Q: The target is a Uma2 family endonuclease from Armatimonadota.

Target sequence: MAVAAPKVTKSRSREKPDVPGITRPMTYEEYMAGPEEMARYDIIDGWKVYRLYGEKQLPNPTRQHQRIALNLAEQFRAFERREQQGETLVAPCDVRITLRPLRSRQPDVLFISQARLAANAPADNPAPLSPAPELVVEIVSPSDKPSVLAAKIADYRAVDVQEVWVVRAEAQSVEVLRLSIDEIETVAEYGPGQTVASAVFSDLKVAVADIFAV

Starting binder sequence: MTPEEIAEKLKEKFEDYKKGLSGLADLDVEEVKAVIIGGEQKFHVIIKNGDDYYLVIPITEDQALELLEQN

Computed backbone of the complex, before any changes:
């Protein structure tokens, strides 16, 4: 018996759905309905907050920031391939902090275990990560207000990020924070000639020199 | 209202509003720029973060007017 060819049904031309207007505060549903962007931002209680350098129209991180992020991603990817304990992602990659009001962060680099990754949407789904990664890296400017970093770290703790690496280019240092339900603890600060070791991913070790290599 | 009048009022409104936004509360709104992008009136709330960086919150005209109507 020959398989009948599928009947081609001429459906009505489907108009693209209207993208809902953005209300204040922006909801999760409005965010997911909007266009995908390559620009970096956080969402702070429904507001998109971009970083802009001077009077420039587009956000543009320095080449130094980009180099440090790339060096870290290389080291995390090497660990990833060797140990197969999770996945390395780089910004822009949303990590959901709260749903209502909508709040999200975009860490510079992150590592997420296989267990948490499996609980996330599939790789081709743009939904913010929930659950959050265990390990987040933030590359900070010395001119940033301390409250900006503190708010990021508090957000990460709230969603069970367990370890934050605070990378400071001018000091060539990495501060490792352990996050727990009740506190934020500086575990160690590493400088040139030392090797950063993750407590959460025990075989993840990165020489400080490799983070800042030109 | 002209775009400049909206921007001026929005600066004051957003300065108060952002006191409730964690991570932004202790930063100052430096200015609000009325800009035309793609033929549309928009407003950029510009917040200074240290010496080298700004945080920018783009606001549509509808969002700006909605904020100005709130107490």
């Amino acid at each position: 018996m020959a398989v009948a060819a599928p009947k081609v049904t001429k459906s009505r031309s489907r108009e693209k759905p209207d993208v809902p207007g953005i209300t204040r505060p922006m909801t999760y549903e409005e965010y997911m309905a909007g266009p995908e962007e390559m620009a970096r931002y956080d969402i702070i209680d429904g507001w998109k907050v971009y970083r802009l350098y001077g009077e420039k129209q587009l956000p543009n991180p320095t080449r130094q920031h980009q180099r440090i992020a790339l060096n870290l991603a290389e080291q995390f990817r090497a660990f990833e391939r060797r140990e197969q304990q999770g996945e390395t992602l780089v910004a822009p990659c949303d990590v959901r902090i709260t749903l209502r009001p909508l709040r999200s962060r975009q860490p510079d680099v992150l590592f997420i275990s296989q267990a948490r990754l499996a609980a996330n949407a599939p790789a081709d789904n743009p939904a913010p990560l929930s659950p959050a990664p265990e390990l987040v890296v933030e590359i900070v400017s010395p001119s940033d207000k301390p409250s900006v970093l503190a708010a990021k770290i508090a957000d990460y703790r709230a969603v069970d990020v367990q370890e934050v690496w605070v990378v400071r280019a001018e000091a060539q240092s990495v501060e490792v924070l352990r996050l727990s339900i009740d506190e934020i603890e500086t575990v160690a600060e590493y400088g040139p000639g030392q090797t950063v070791a993750s407590a959460v991913f025990s075989d993840l070790k990165v020489a400080v020199a490799d983070i800042f290599a030109v | 209202m002209t775009p400049e009048e909206i921007a001026e009022k929005l600066k004051e409104k957003f300065e108060d509003y952002k006191k409730g936004l964690s991570g932004l509360a202790d930063l100052d709104v430096e200015e609000v720029k009325a800009v035309i992008i793609g033929g549309e009136q928009k407003f950029h709330v510009i917040i200074k973060n240290g010496d080298d960086y700004y945080l920018v919150i783009p606001i549509t005209e509808d969002q700006a007017l909605e904020l100005l109507e709130q107490n």

All structures and binding outcomes here come from computation rather than measurement.

Does L27A undermine what the starting binder already does well against the target?

A: Yes, it is predicted to undermine it badly. Binder L27 sits in a loop and rests against target K145 and V148. With alanine there, no reliable bound arrangement emerges, which suggests that leucine's fit at this spot anchors the binder. The starting sequence remains the working design.

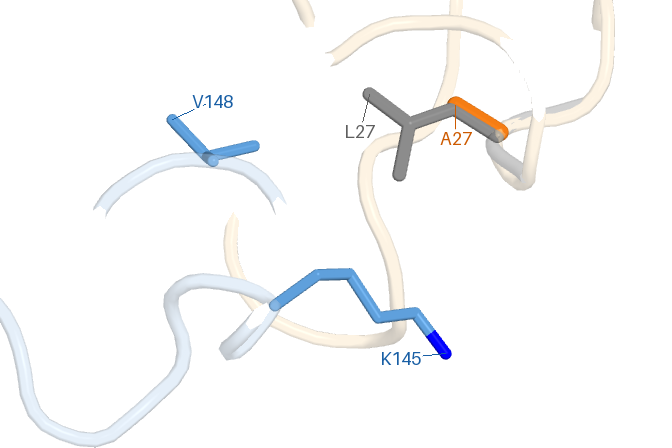
L27A is overlaid on the earlier pose, with the old side chain in gray, the new one in orange and target K145 and V148 in blue. These views use one predicted model apiece and draw its polar contacts as dashes; the description keeps to bonds found in a majority of the models.

Q: Does the I37E+Q63H variant outperform the working design at binding?

A: Yes, it is predicted to outperform it. Binder position 37, in the first strand, has no lasting target contact before or after. In the second helix, Q63 lies against target R24, whereas histidine only grazes T23 and R24, and binder L67 loses its contact with target W47. These contacts don't explain the gain, and neither edit can be credited alone. Both enter the working design.

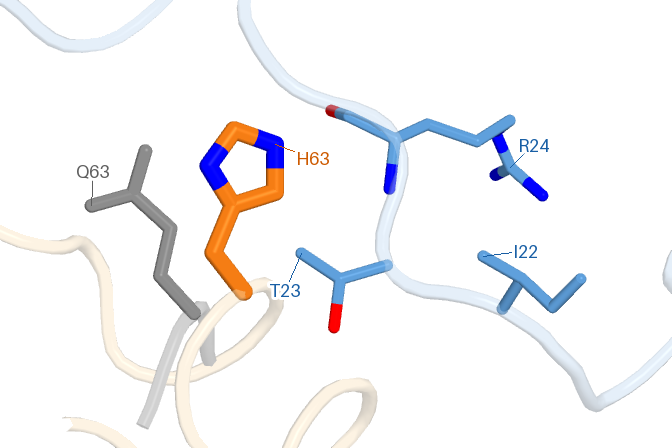
Q63H is shown with target I22, T23 and R24.

Q: Is Y53P likely to make the binder stickier toward the target?

A: No, predicted binding is about unchanged. Binder Y53, in the third strand, hydrogen-bonds to target R51 and D144 and also touches target Y53 and S141. Proline keeps only the packing against target R51 and Y53, while binder D52 gains a hydrogen bond to the backbone of target G54, perhaps offsetting the loss. The working design keeps tyrosine.

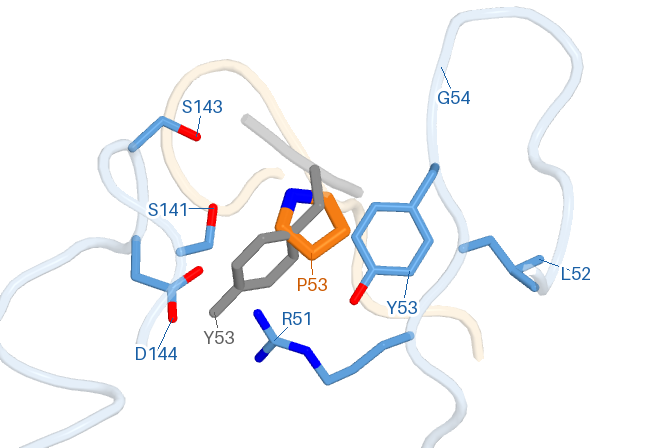
Y53P is shown among target R51, Y53, G54, S141 and D144.

Q: Would N49Q+Y53E+P58I leave the binder holding the target any differently?

A: No, essentially no differently in the predictions. In the binder's second strand, Q49 still bonds to the backbone of target K145, now through its own backbone, and leans on D144 and V148. Binder E53 forms a salt bridge with target R51 but sits near the like charge of D144. Binder I58 touches target Y50, as proline does. Gains and costs may cancel, and none of the edits is kept.

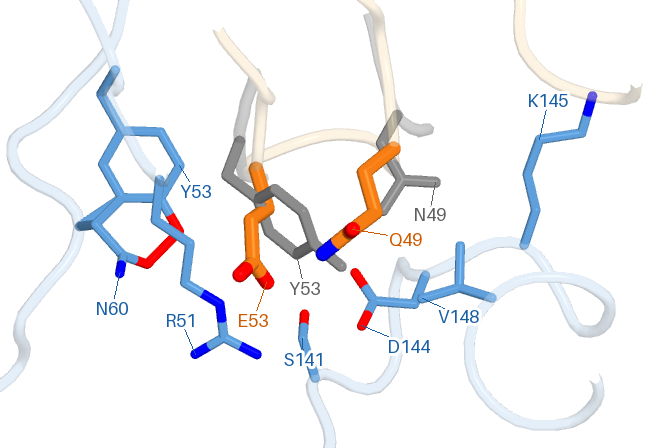
Y53E and N49Q appear with target R51, Y53, D144, K145 and V148.

Q: Is the binder worse after L27A+Y54W+I57V?

A: Yes, it is predicted to bind far worse, with no dependable placement on the target. In the working design's third strand, Y54 pairs its backbone with target L52, and I57 sits against target W47 and V49. Since L27A alone causes a similar collapse, this variant says little about the other two edits.

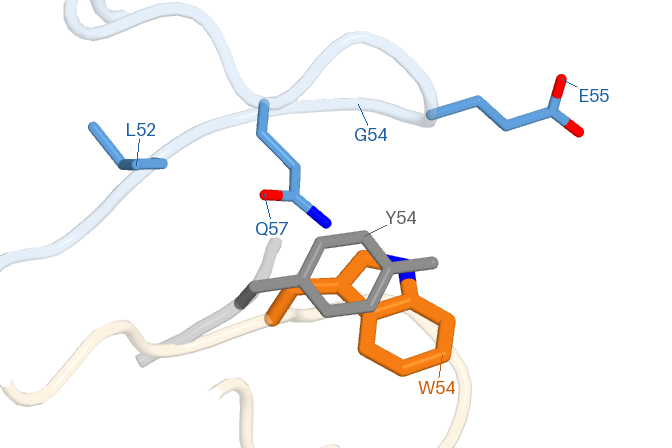
Y54W is overlaid on the earlier pose near target L52, G54, E55 and Q57.

Q: Is the binder improved by K33I+N49G?

A: It appears not; predicted binding worsens. Binder K33, in the first strand, brushes target Q57, while isoleucine makes no consistent contact. G49 holds target K145 backbone to backbone, but the binder shifts, with its D51 bonding to target S143 and its H63 settling against target T23 and R24. Glycine may loosen the strand, though the two edits can't be separated.

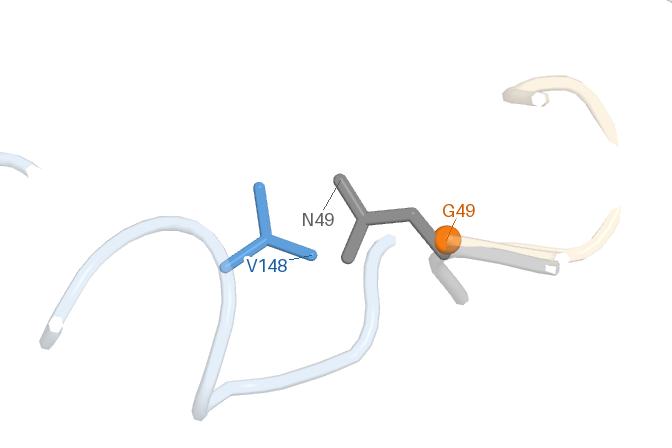
N49G is shown near target V148, with the old binder overlaid on the new pose.

Q: Does G23W+D52N undermine what the working design does well?

A: Yes, severely: the prediction no longer finds a convincing complex. Binder G23 lies in a loop that skims target R103, V148 and A151, where there may be no room for tryptophan. Binder D52, in the third strand, hydrogen-bonds to target S141 and S143, and asparagine removes its charge. Either edit could be responsible.

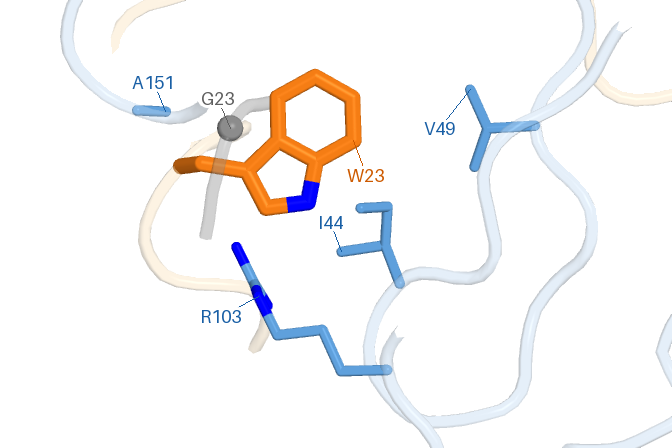
G23W is shown with target I44, V49, R103 and A151.

Q: Does the N49D+L55F variant outperform the working design?

A: No, it underperforms in predicted binding. Binder D49 keeps the bond to the backbone of target K145 and adds a salt bridge with R51, but puts a negative charge beside D144. In the third strand, F55 extends leucine's contact with target V49 to R51 and V148. Charge repulsion or crowding by the ring may outweigh the added contacts.

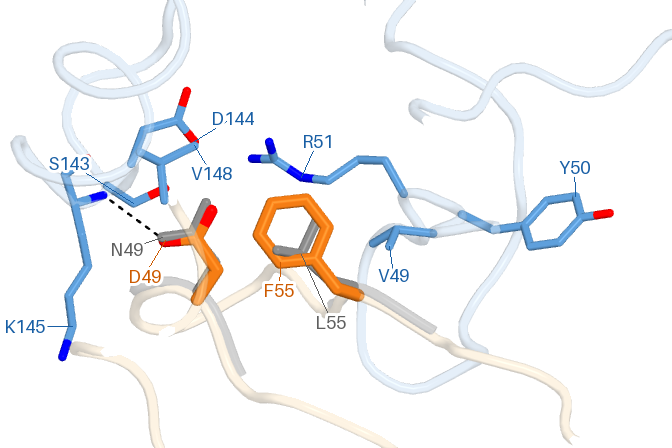
N49D and L55F appear with target V49, R51, D144, K145 and V148.

Q: Is Y53K+Q70H likely to make the binder stickier?

A: No, its modelled grip is about the same. Binder K53 gives up tyrosine's contact with target R51, but still touches target Y53, hydrogen-bonds to S141 and forms a salt bridge with D144. In the second helix, H70 loses glutamine's bond to the backbone of target T23, while binder H63 moves against target R24. The trade looks even, and the working design stays as it is.

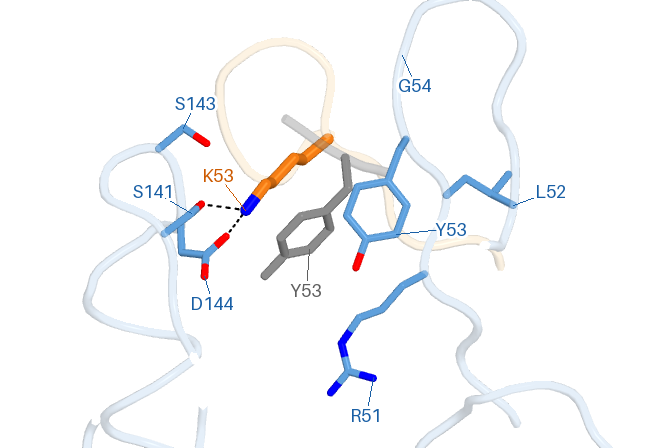
Y53K is shown among target R51, Y53, S141 and D144.

Q: Would L27M leave the binder engaging the target any differently?

A: Yes, it is predicted to bind far more weakly, without a well-defined position on the target. Methionine is hydrophobic too, but longer, unbranched and more flexible. Since alanine also fares badly, the surface formed by target V148 and K145 seems to need leucine's particular shape.

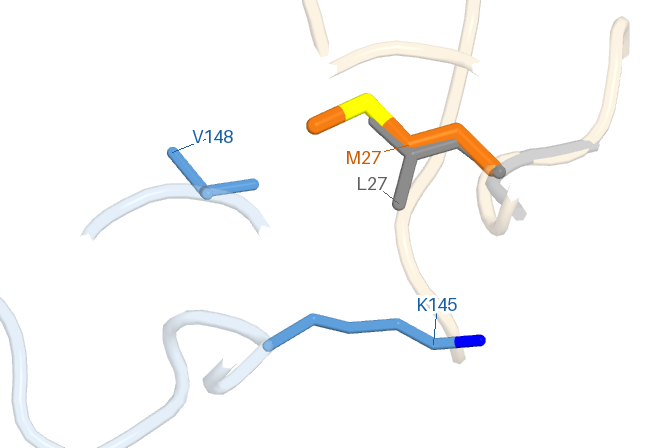
L27M is overlaid on the earlier pose beside target K145 and V148.

Q: Is the binder worse after P58I alone?

A: No, it is predicted to bind better, and P58I joins the working design. Both residues contact target Y50 from the third strand, but isoleucine suits a strand better than proline and may steady it. Elsewhere, binder N49 now rests against target D144 and binder D51 against target S143, although binder D52 nears D144's like charge. The accompanying edits may mask this benefit in N49Q+Y53E+P58I.

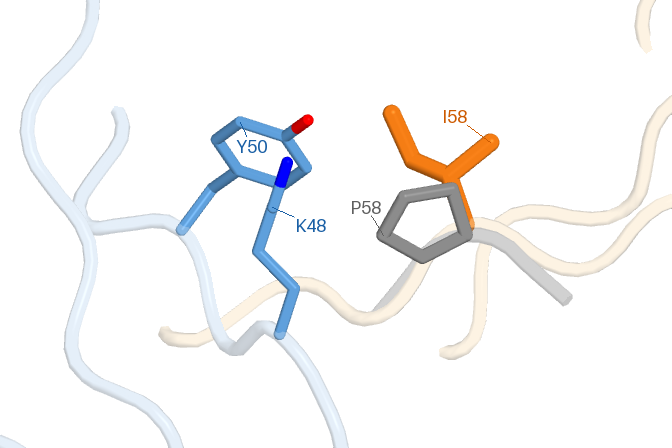
P58I is shown with target K48 and Y50.

Q: Is the binder improved by D26G+Y54A+V56I?

A: It appears not; computed binding worsens sharply. Glycine at binder loop position 26 loses the contact with target S147, and A54 loses tyrosine's contact with target Q57. The backbone bonds to target L52 and Y50 survive, and binder I56 adds packing against Y50. However, binder N49 and D51 no longer rest against target D144 and S143. The lost packing may explain the drop, but no single edit can be blamed.

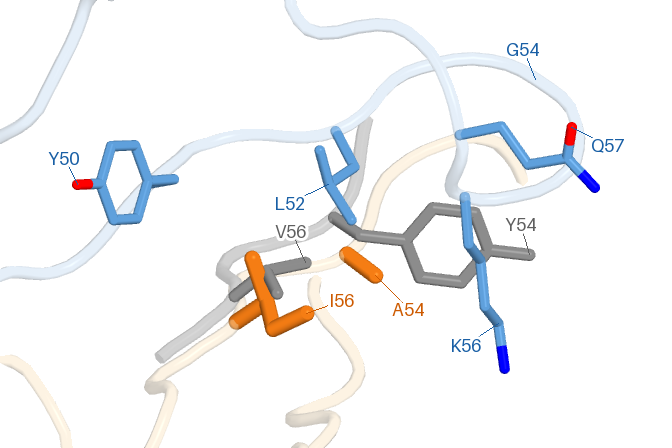
V56I and Y54A appear with target Y50, L52 and Q57.

Q: Does Y17D+S22I+H63R undermine the working design's hold?

A: Yes, heavily, and no trustworthy complex is predicted. Binder Y17, in the first helix, lies against target W47 and hydrogen-bonds to it. The loop residue S22 makes a backbone hydrogen bond with target R103, and binder H63 by now bonds to target R24. Aspartate would strip an aromatic partner from W47, and arginine would bring a positive charge near R24, but the individual effects are unresolved.

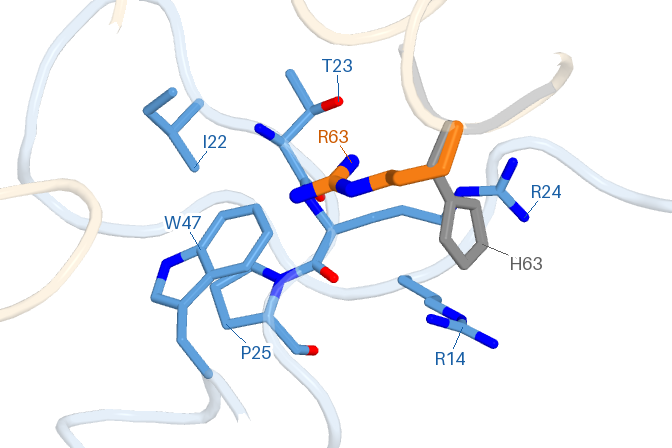
H63R is overlaid on the earlier pose near target I22, T23, R24 and W47.

Q: Does the D26T+L55M+L67V variant outperform the working design?

A: Yes, it outperforms in predicted binding. Binder T26 hydrogen-bonds to target S147, which aspartate only rests against. V67, in the second helix, grazes target I22, where leucine has no lasting contact. Position 55 changes partners: leucine touches target V49, but methionine pairs its backbone with target Y50 and lies against Y50 and L52.

The binder shifts, its third strand slipping along the target by one residue. Binder Y53 leaves target R51 and Y53, and binder D52 loses its bond to target S141. Meanwhile, binder L24 meets target V49, and binder K33 and N49 gain hydrogen bonds to target Q57 and D144, respectively. The new alignment may underlie the gain, though no edit is isolated. All three enter the working design.

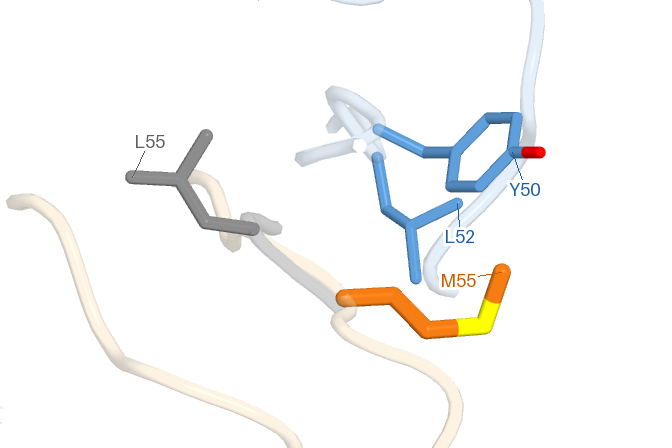
L55M is shown with target Y50 and L52, with the old binder overlaid on the new pose.

Q: Is D52S+E66A likely to make the binder stickier?

A: No, it is expected to be far less sticky, with no clear way of sitting on the target. Binder D52 now forms a salt bridge with target R51, touches target Y53 and bonds to the backbone of G54. Serine is shorter and cannot make that salt bridge. Binder E66, in the second helix, has no regular target contact, so D52S is the likelier cause, though it isn't tested alone.

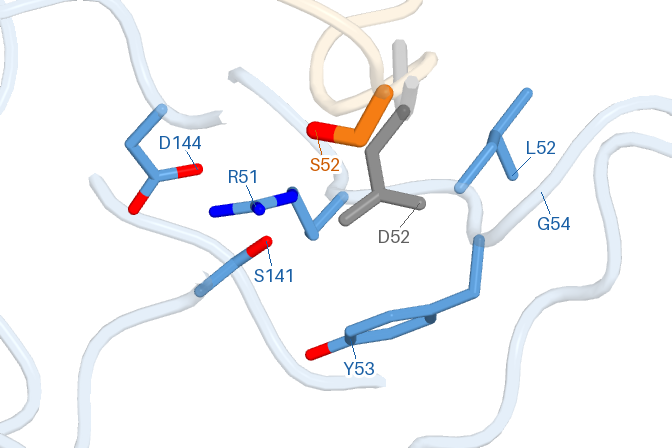
D52S is overlaid on the earlier pose among target R51, Y53, G54 and D144.

Q: Would G23I+L27D+E66Y change how the binder holds the target?

A: Yes, predicted binding is far weaker, and the binder can't be placed reliably. Aspartate puts a charge where binder L27 packs against target K145 and V148, and isoleucine adds bulk where binder G23 passes close to the target. Those loop edits are more plausible causes than E66Y, which replaces a residue with no steady partner.

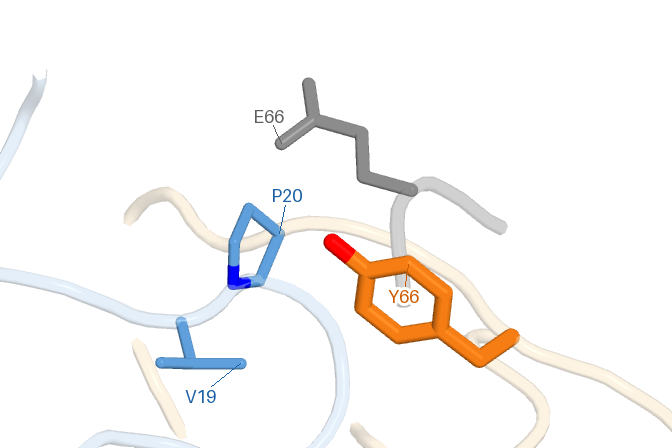
E66Y is overlaid on the earlier pose near target V19 and P20.

Q: Is the binder worse after G23F+G50W+I58A?

A: Yes, it is predicted to bind far worse, again without a credible complex. Two loop glycines become large aromatics: binder G23 beside target R103, V148 and A151, and binder G50 beside target S143 and K145. Alanine also shortens binder I58, which now contacts target I22. Crowding and lost packing could both contribute.

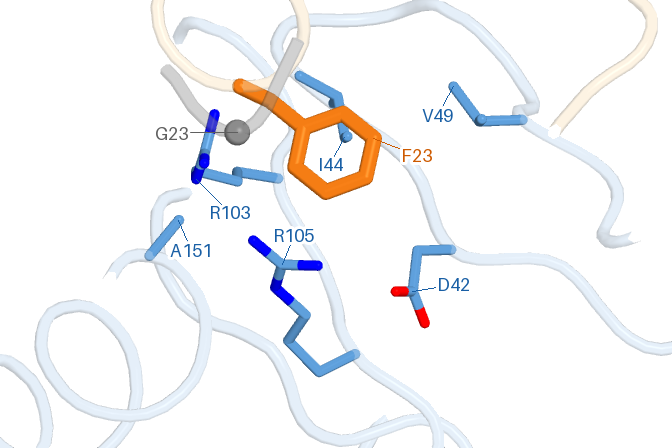
G23F is overlaid on the earlier pose near target I44, V49, R103 and A151.

Q: Which design comes out best overall?

A: The working design carrying D26T+I37E+L55M+P58I+Q63H+L67V. It is predicted to bind far better than the start, and its interface is modelled with confidence.

Its sequence is: MTPEEIAEKLKEKFEDYKKGLSGLATLDVEEVKAVIEGGEQKFHVIIKNGDDYYMVIIITEDHALEVLEQN

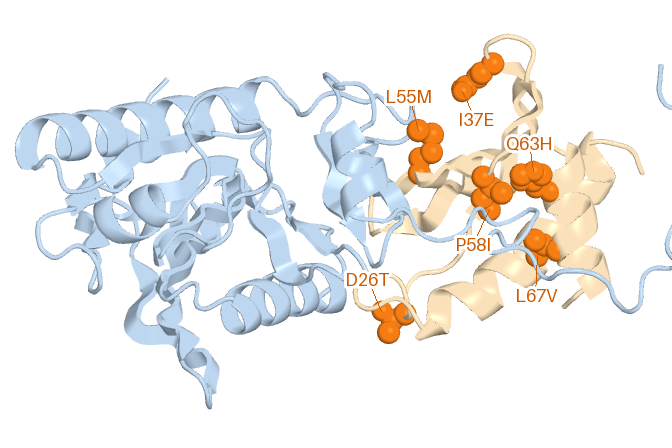
The whole final complex shows the target in pale blue and the binder in pale orange, with side chains that differ from the start as orange spheres.

Q: What does this target want from a binder?

A: The predictions favor a binder strand that pairs its backbone with target Y50 and L52, here through Y53 and M55. Hydrophobic side chains flank that pairing: binder Y54 and V56 cover target V49, and M55 and I57 cover target Y50. At binder position 58, isoleucine is preferred to proline. The clearest requirement is leucine at binder position 27, against target K145 and V148. The best design also keeps Y17 and L21 against target W47.

Polar contacts surround this core: binder T26 with target S147, K33 with target Q57, N49 with target D144 and K145, and the acidic D52 with target R51. Binder position 53 accepts quite different side chains, at least before the strand shifts.

The predictions argue against replacing L27, even with methionine. With less certainty, because the edits come in combination, they also disfavor bulk at binder G23 or G50, removing the charge of D52, losing the rings of Y17 or Y54, and putting glycine or aspartate at position 49.